Scientist: The target is alpha-D-glucose 1-phosphate phosphatase YihX from Chloroflexota: MKKNFAFLFDFGNVLVRWDMHNIFDAHFPSPAAVDAFLKEIRFFEWNALMDGGLPFSEGVARASAQYPQYAHLFRLWDERWLETVREPIEGSVAIVRRLKRAGHPLYILSNVSHEKFPQAQQAHPFLALFDEIFMSSRLGVNKPDPRAYRLALQGMERPADEVVFIDDALPNVEAARGLGIASVHFQSPRQLEGELKQMGVL

The starting binder is a nanobody: QVQLVESGGGLVRPGGSLRLSCAASGSLLSFSRMGWYRQAPGKQRELVARIFRNGNIEYADSVKGRFTISRDNAKNAVYLQMNSLKPEDTAVYYCNAVDQENFLLKYWGQGTQVTVSS

Backbone model:
Amino acid sequence: MKKNFAFLFDFGNVLVRWDMHNIFDAHFPSPAAVDAFLKEIRFFEWNALMDGGLPFSEGVARASAQYPQYAHLFRLWDERWLETVREPIEGSVAIVRRLKRAGHPLYILSNVSHEKFPQAQQAHPFLALFDEIFMSSRLGVNKPDPRAYRLALQGMERPADEVVFIDDALPNVEAARGLGIASVHFQSPRQLEGELKQMGVL
Amino acid sequence: QVQLVESGGGLVRPGGSLRLSCAASGSLLSFSRMGWYRQAPGKQRELVARIFRNGNIEYADSVKGRFTISRDNAKNAVYLQMNSLKPEDTAVYYCNAVDQENFLLKYWGQGTQVTVSS
Repeated sequence: MKKNFAFLFDFGNVLVRWDMHNIFDAHFPSPAAVDAFLKEIRFFEWNALMDGGLPFSEGVARASAQYPQYAHLFRLWDERWLETVREPIEGSVAIVRRLKRAGHPLYILSNVSHEKFPQAQQAHPFLALFDEIFMSSRLGVNKPDPRAYRLALQGMERPADEVVFIDDALPNVEAARGLGIASVHFQSPRQLEGELKQMGVL
Repeated sequence: QVQLVESGGGLVRPGGSLRLSCAASGSLLSFSRMGWYRQAPGKQRELVARIFRNGNIEYADSVKGRFTISRDNAKNAVYLQMNSLKPEDTAVYYCNAVDQENFLLKYWGQGTQVTVSS
């Protein structure tokens, strides 16, 4: 008898493309200049604060105090967040629909702010296929912190050996595996499909 | 303040039926899921059935085919139709709801006794 796994998906770069260039390209002379800006301000460390529960208003205020010359760009991130996650990865969505039709429970564990994620839910109807969405800002911890996975398992009311985790970030995958959660390091929809077939779930 | 109120418990003979109802009272809260758990004397509380806002349903294996869960999202209410009842279904049945925005916020009713006995 096939094991009835629940599937725990990452959102960004697994189900939708996440691309800051969608909003910043118009404000810099080149894509390389955008990359240099993101590095200068340590964008991902700053954004991780809001993913962890810091209000966007406070995050913008702090970044604006440190880099006053970029205040309008921090506001842009706050105001146009949805545009950075506008494109579904259609191959992944197709896999999600197949898993749903096969009767598998579907969940999301995302490093994301609860202030922003409802916009994605309205823009991406396929998100209604998921039973629950675990947002790091509601958990109070980000992946790869083990507490994020333990809280997600608690929310699903499932042991680790009944869950398959899919994420594009290797540290997130390794942390899940360390807790006994079977995990796929997502690289492409075709690679994911092959791995799920090898597990006997597709 | 969210309050879950169960009704419909009672004493029934083996093979009989009961219908449990649970309604949430309180302000404008929305729930990602509602469900029924049960606890027999000396045992741990266990999931019986739960229904998600998107309509997905999960049943414990021991009740599949005998119990049916349904939900009225507009009333924040959940129902459990229990058919072909067995003595092993004897327990206190608890209504449960999980907050739509914060899955760690879980609400429990006070419980309703179901007794299946000759």

Where do they meet?

Colleague: Numbering sequentially along each chain, the site includes the target's acidic Asp131, Glu132 and Glu157, basic Lys100, Arg138 and Arg158, and hydrophobic Phe134, Leu139 and Leu151. All structures and outcomes here are computed predictions, untested by experiment. Each mutant is compared with the parent sequence, meaning the best design so far.

Scientist: Is it true that changing the binder's glutamate 58 to isoleucine leaves binding unaffected?

Colleague: No, predicted binding drops sharply. Glu58 in CDR2 forms a salt bridge with target Arg158, despite sitting near the target's like-charged Asp131. Isoleucine cannot make that bridge, which may be why the mutant has no reliable placement.

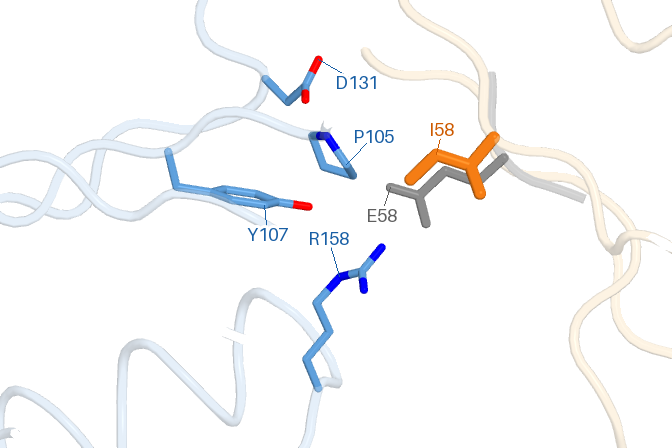
Glutamate 58 to isoleucine, with the old side chain gray, the new one orange, and target residues including Asp131 and Arg158 blue. Throughout, dashed lines are the polar contacts of just the one model drawn; a bond that most other predictions lack is treated as absent in the text.

Scientist: Evaluate arginine 50 to serine together with leucine 104 to serine.

Colleague: Predicted affinity decreases greatly. Arg50 in CDR2 pairs with target Glu157 and hydrogen-bonds to the target's Met156 backbone, while Leu104 in CDR3 rests against target Leu151. The mutant's position is uncertain, and the two effects cannot be separated.

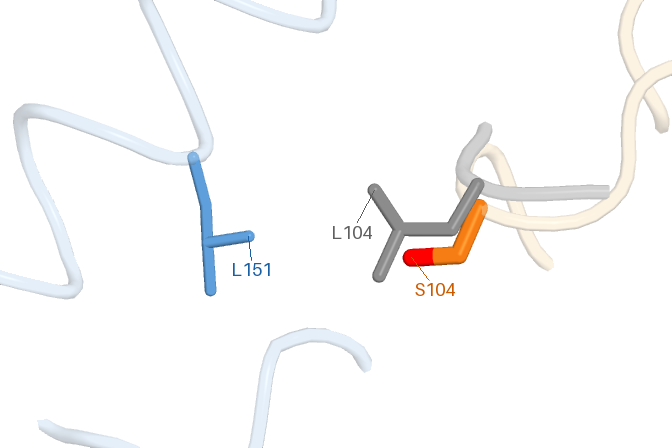
Leucine 104 to serine beside target Leu151, with the mutant laid onto the parent's pose.

Scientist: Is glutamate 58 to aspartate with lysine 106 to threonine worth it?

Colleague: Probably not, since binding is predicted to fall. Asp58 keeps the bridge to target Arg158, but Thr106 in CDR3 loses the lysine's bridge to target Glu157. Binder Arg33 also stops resting against target Glu132. Either mutation could be responsible.

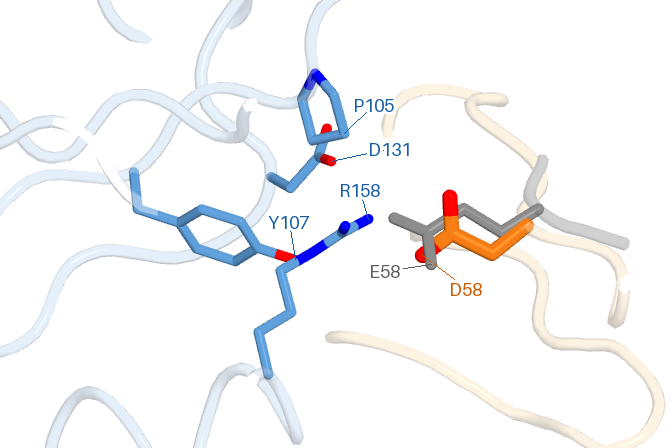
Glutamate 58 to aspartate near target Asp131 and Arg158.

Scientist: Does phenylalanine 52 to isoleucine disrupt association?

Colleague: Yes, modelled association is badly disrupted. The CDR2 ring lies against target Asp131 and Glu132, whereas isoleucine reaches only Asp131. Binder Arg33 also loses its packing and salt bridge with Glu132, so the ring may help organize its neighbors.

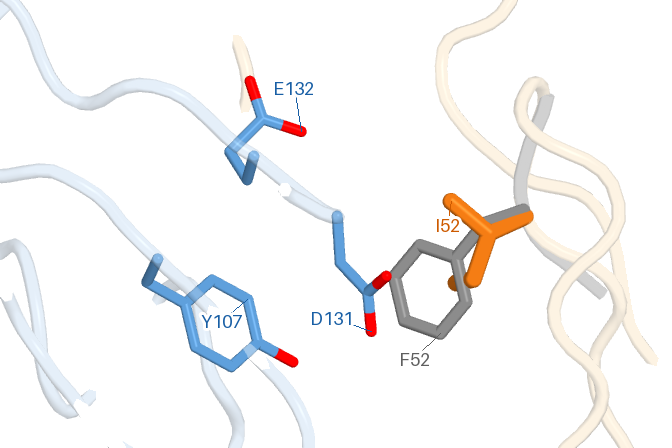
Phenylalanine 52 to isoleucine near target Tyr107, Asp131 and Glu132.

Scientist: Describe the change in predicted affinity from serine 32 to threonine plus arginine 33 to lysine.

Colleague: Predicted affinity falls. In CDR1, Thr32 loses serine's hydrogen bond to target Glu132 and only grazes the surface. Lys33 keeps arginine's contacts with target Glu132 and Gly155 but misses the bridge to Glu157. Both losses may contribute.

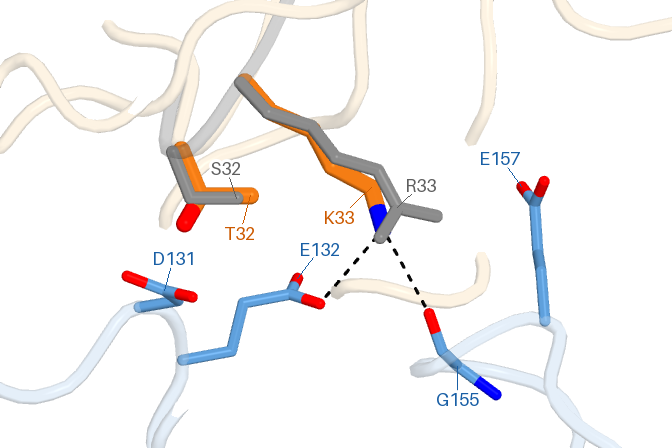
Serine 32 to threonine and arginine 33 to lysine near target Glu132, Gly155 and Glu157.

Scientist: Would phenylalanine 52 to lysine leave binding unaffected?

Colleague: No, binding is expected to drop steeply, and no dependable pose emerges. Although target Asp131 and Glu132 are acidic, a positive charge apparently cannot replace the flat ring lying against them.

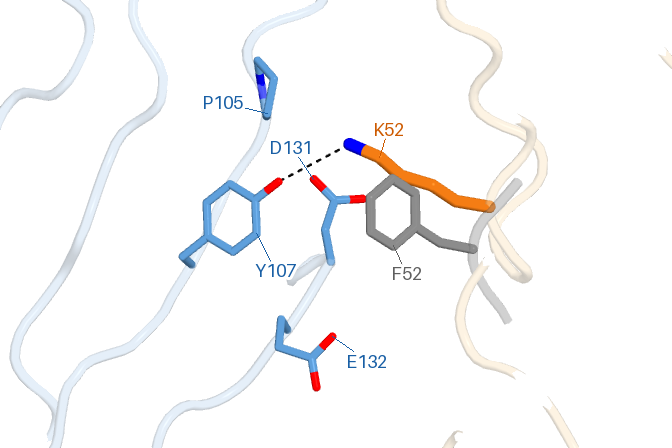
Phenylalanine 52 to lysine near target Tyr107, Asp131 and Glu132.

Scientist: Evaluate the effect of arginine 33 to serine.

Colleague: Computed affinity decreases greatly, with no convincing placement for the binder. Arg33 bridges target Glu132 and Glu157 and hydrogen-bonds to the target's Gly155 backbone. Short, neutral serine presumably cannot span those partners.

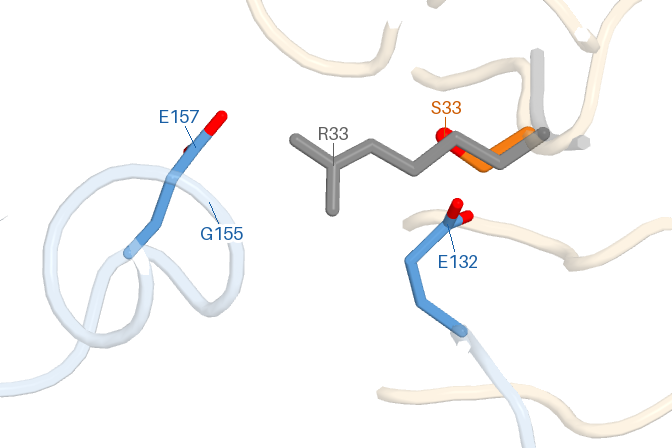
Arginine 33 to serine near target Glu132, Gly155 and Glu157.

Scientist: What about glutamate 101 to aspartate? Is it worthwhile?

Colleague: Not for binding, as little change is expected, so the parent sequence stays. This CDR3 position hydrogen-bonds to target Arg138 through its own backbone, and aspartate keeps that bond.

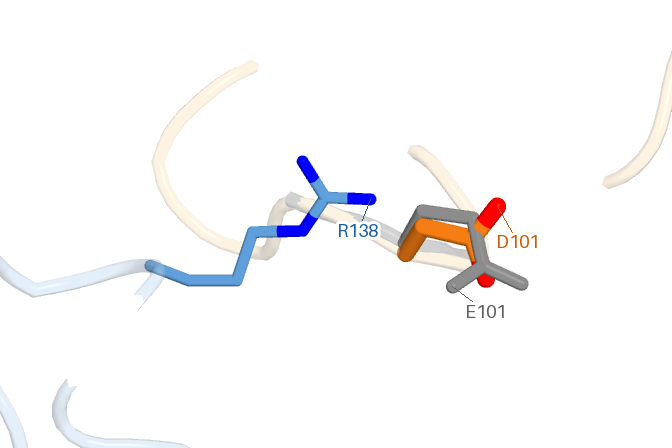
Glutamate 101 to aspartate beside target Arg138.

Scientist: Does phenylalanine 103 to methionine disrupt association?

Colleague: No, predicted association improves, and this becomes the parent sequence. Phe103 in CDR3 touches target Phe134, Leu139, Leu151 and Gly155. Methionine instead lies along the target strand of Glu132, Ile133 and Phe134, which may suit a slimmer side chain. Binder Asn54 also gains a hydrogen bond to the target's Leu129 backbone.

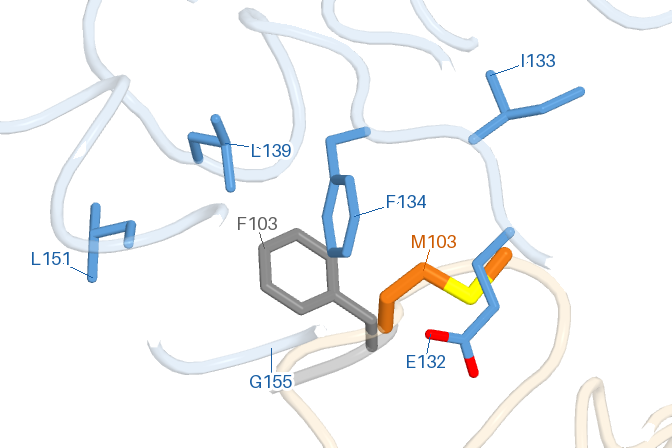
Phenylalanine 103 to methionine among target Glu132, Ile133, Phe134, Leu139 and Leu151.

Scientist: Describe what methionine 103 to proline does to predicted affinity.

Colleague: It holds about steady, and methionine stays. Proline gives up target Glu132 and Ile133 but still meets Phe134, suggesting that a compact nonpolar contact with that ring is enough.

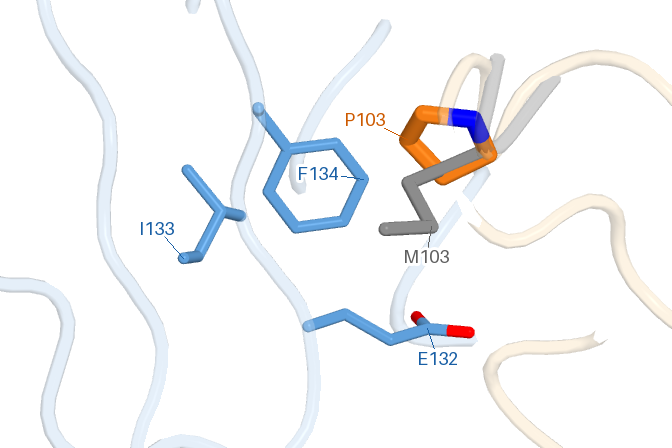
Methionine 103 to proline near target Glu132, Ile133 and Phe134.

Scientist: Is it true that asparagine 54 to aspartate leaves binding unaffected?

Colleague: No, predicted binding drops. Asn54 in CDR2 hydrogen-bonds to target Asp131 and the Leu129 backbone. Aspartate trades those bonds for a salt bridge with target Lys100, but puts negative charge beside Asp131, probably a poor exchange. Binder Arg50 also loses its bridge to target Glu157.

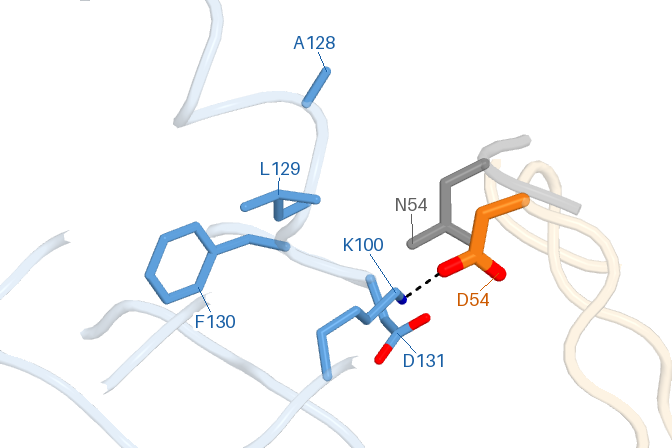
Asparagine 54 to aspartate near target Lys100, Leu129 and Asp131.

Scientist: Evaluate glutamate 101 to arginine.

Colleague: There is no discernible effect on predicted affinity, so glutamate stays. The binder's backbone still bonds to target Arg138 despite the neighboring positive charges. As with aspartate here, the side chain seems to matter little.

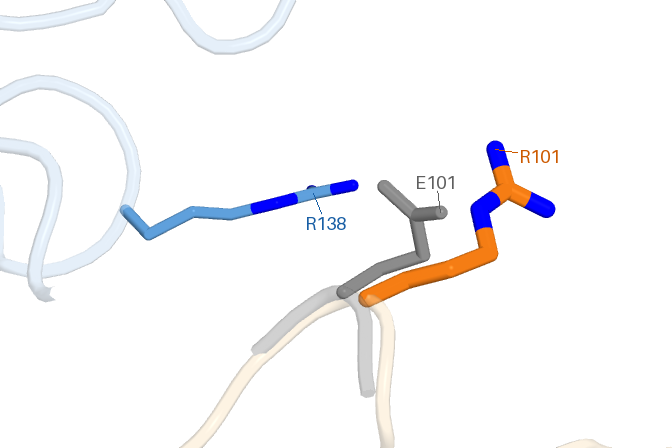
Glutamate 101 to arginine beside target Arg138.

Scientist: Is asparagine 54 to tryptophan worth making?

Colleague: Probably not, as binding is predicted to weaken. Tryptophan leans on target Ala128 and bonds to its backbone, but loses the bonds to target Leu129 and Asp131. Both replacements at this position suggest that a small, neutral amide fits better.

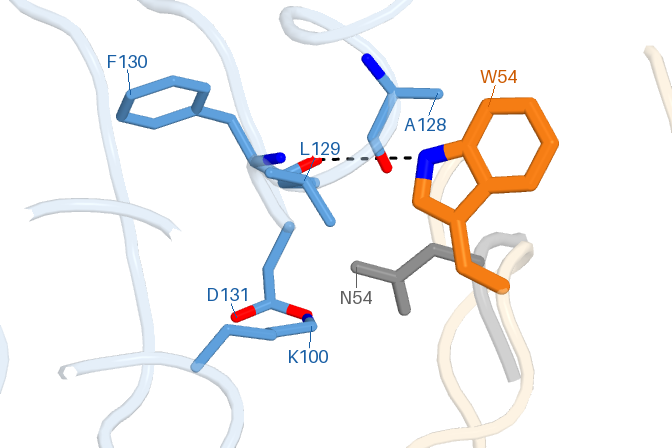
Asparagine 54 to tryptophan near target Ala128, Leu129 and Asp131.

Scientist: Does asparagine 56 to serine disrupt association?

Colleague: No, modelled association is promoted, and Ser56 joins Met103 in the parent sequence. Before this mutation, Asn56 in CDR2 merely rests against target Asp131. The shorter serine hydrogen-bonds to target Lys100 and Asp131, as asparagine does in the starting design. Recovering those bonds plausibly explains the gain.

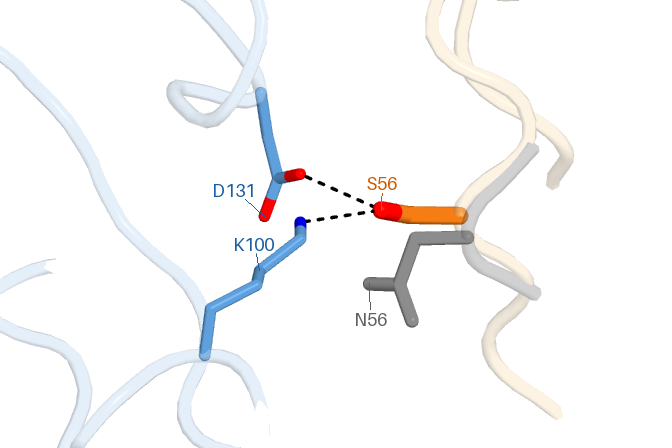
Asparagine 56 to serine near target Lys100 and Asp131.

Scientist: Describe the change in predicted affinity from arginine 50 to leucine.

Colleague: Predicted affinity falls sharply, and the binder cannot be placed reliably. Leucine's side chain can neither pair with target Glu157 nor bond to the target's Met156 backbone. Those contacts appear to outweigh any repulsion between binder Arg50 and target Arg158.

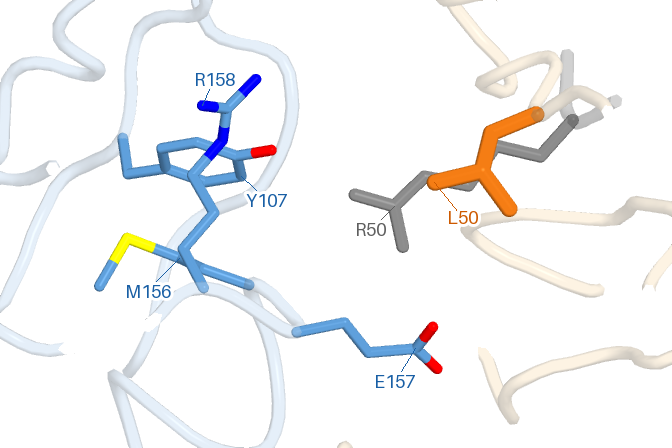
Arginine 50 to leucine near target Met156, Glu157 and Arg158.

Scientist: Would arginine 53 to leucine with methionine 103 to leucine leave binding unaffected?

Colleague: No, predicted binding rises, and both mutations are kept. Neither residue at CDR2 position 53 makes lasting target contact, and Leu103 touches target Glu132 and Phe134, just as methionine does in the parent sequence. Binder Glu101 gains packing against target Arg138, while binder Leu104 trades target Leu139 for Gln154. These shifts neither clearly explain the gain nor show which mutation causes it.

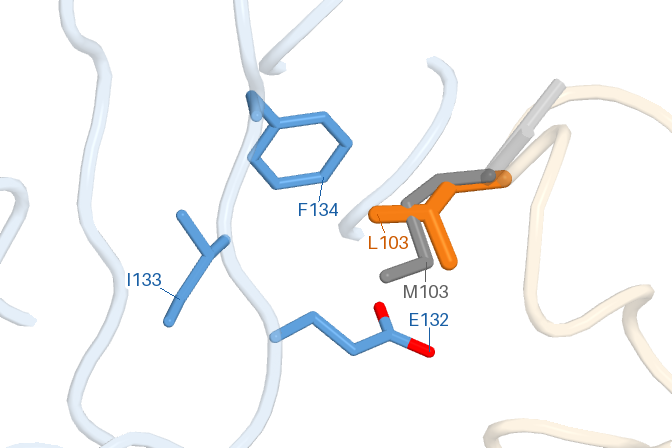
Methionine 103 to leucine near target Glu132, Ile133 and Phe134.

Scientist: Which design is best overall?

Colleague: The one carrying Leu53, Ser56 and Leu103, which has a confidently modelled interface and is predicted to bind far better than the start: QVQLVESGGGLVRPGGSLRLSCAASGSLLSFSRMGWYRQAPGKQRELVARIFLNGSIEYADSVKGRFTISRDNAKNAVYLQMNSLKPEDTAVYYCNAVDQENLLLKYWGQGTQVTVSS

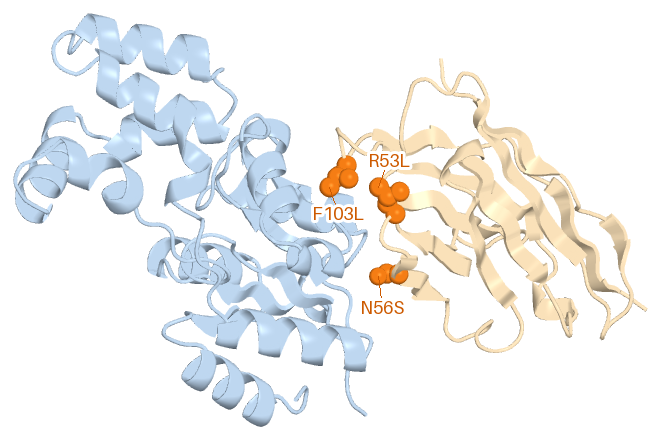
The final complex, with the target pale blue, the binder pale orange, and side chains that differ from the start as orange spheres.

Scientist: So what does this target want from a binder?

Colleague: The predictions favor arginines at binder positions 33 and 50 facing the target's glutamates, an aromatic ring at 52, and an acid at 58 for target Arg158. Near target Asp131, they prefer small, neutral hydrogen bonders, Asn54 and Ser56. Binder Ser32 bonds to target Glu132, and binder Tyr37 and Lys106 to Glu157, though none is tested alone. Position 103 seems to suit a nonaromatic, nonpolar side chain against target Phe134, while 101 tolerates either charge. The predictions argue against removing either arginine, replacing the ring at 52, making 58 hydrophobic, or putting an acid or a bulky ring at 54.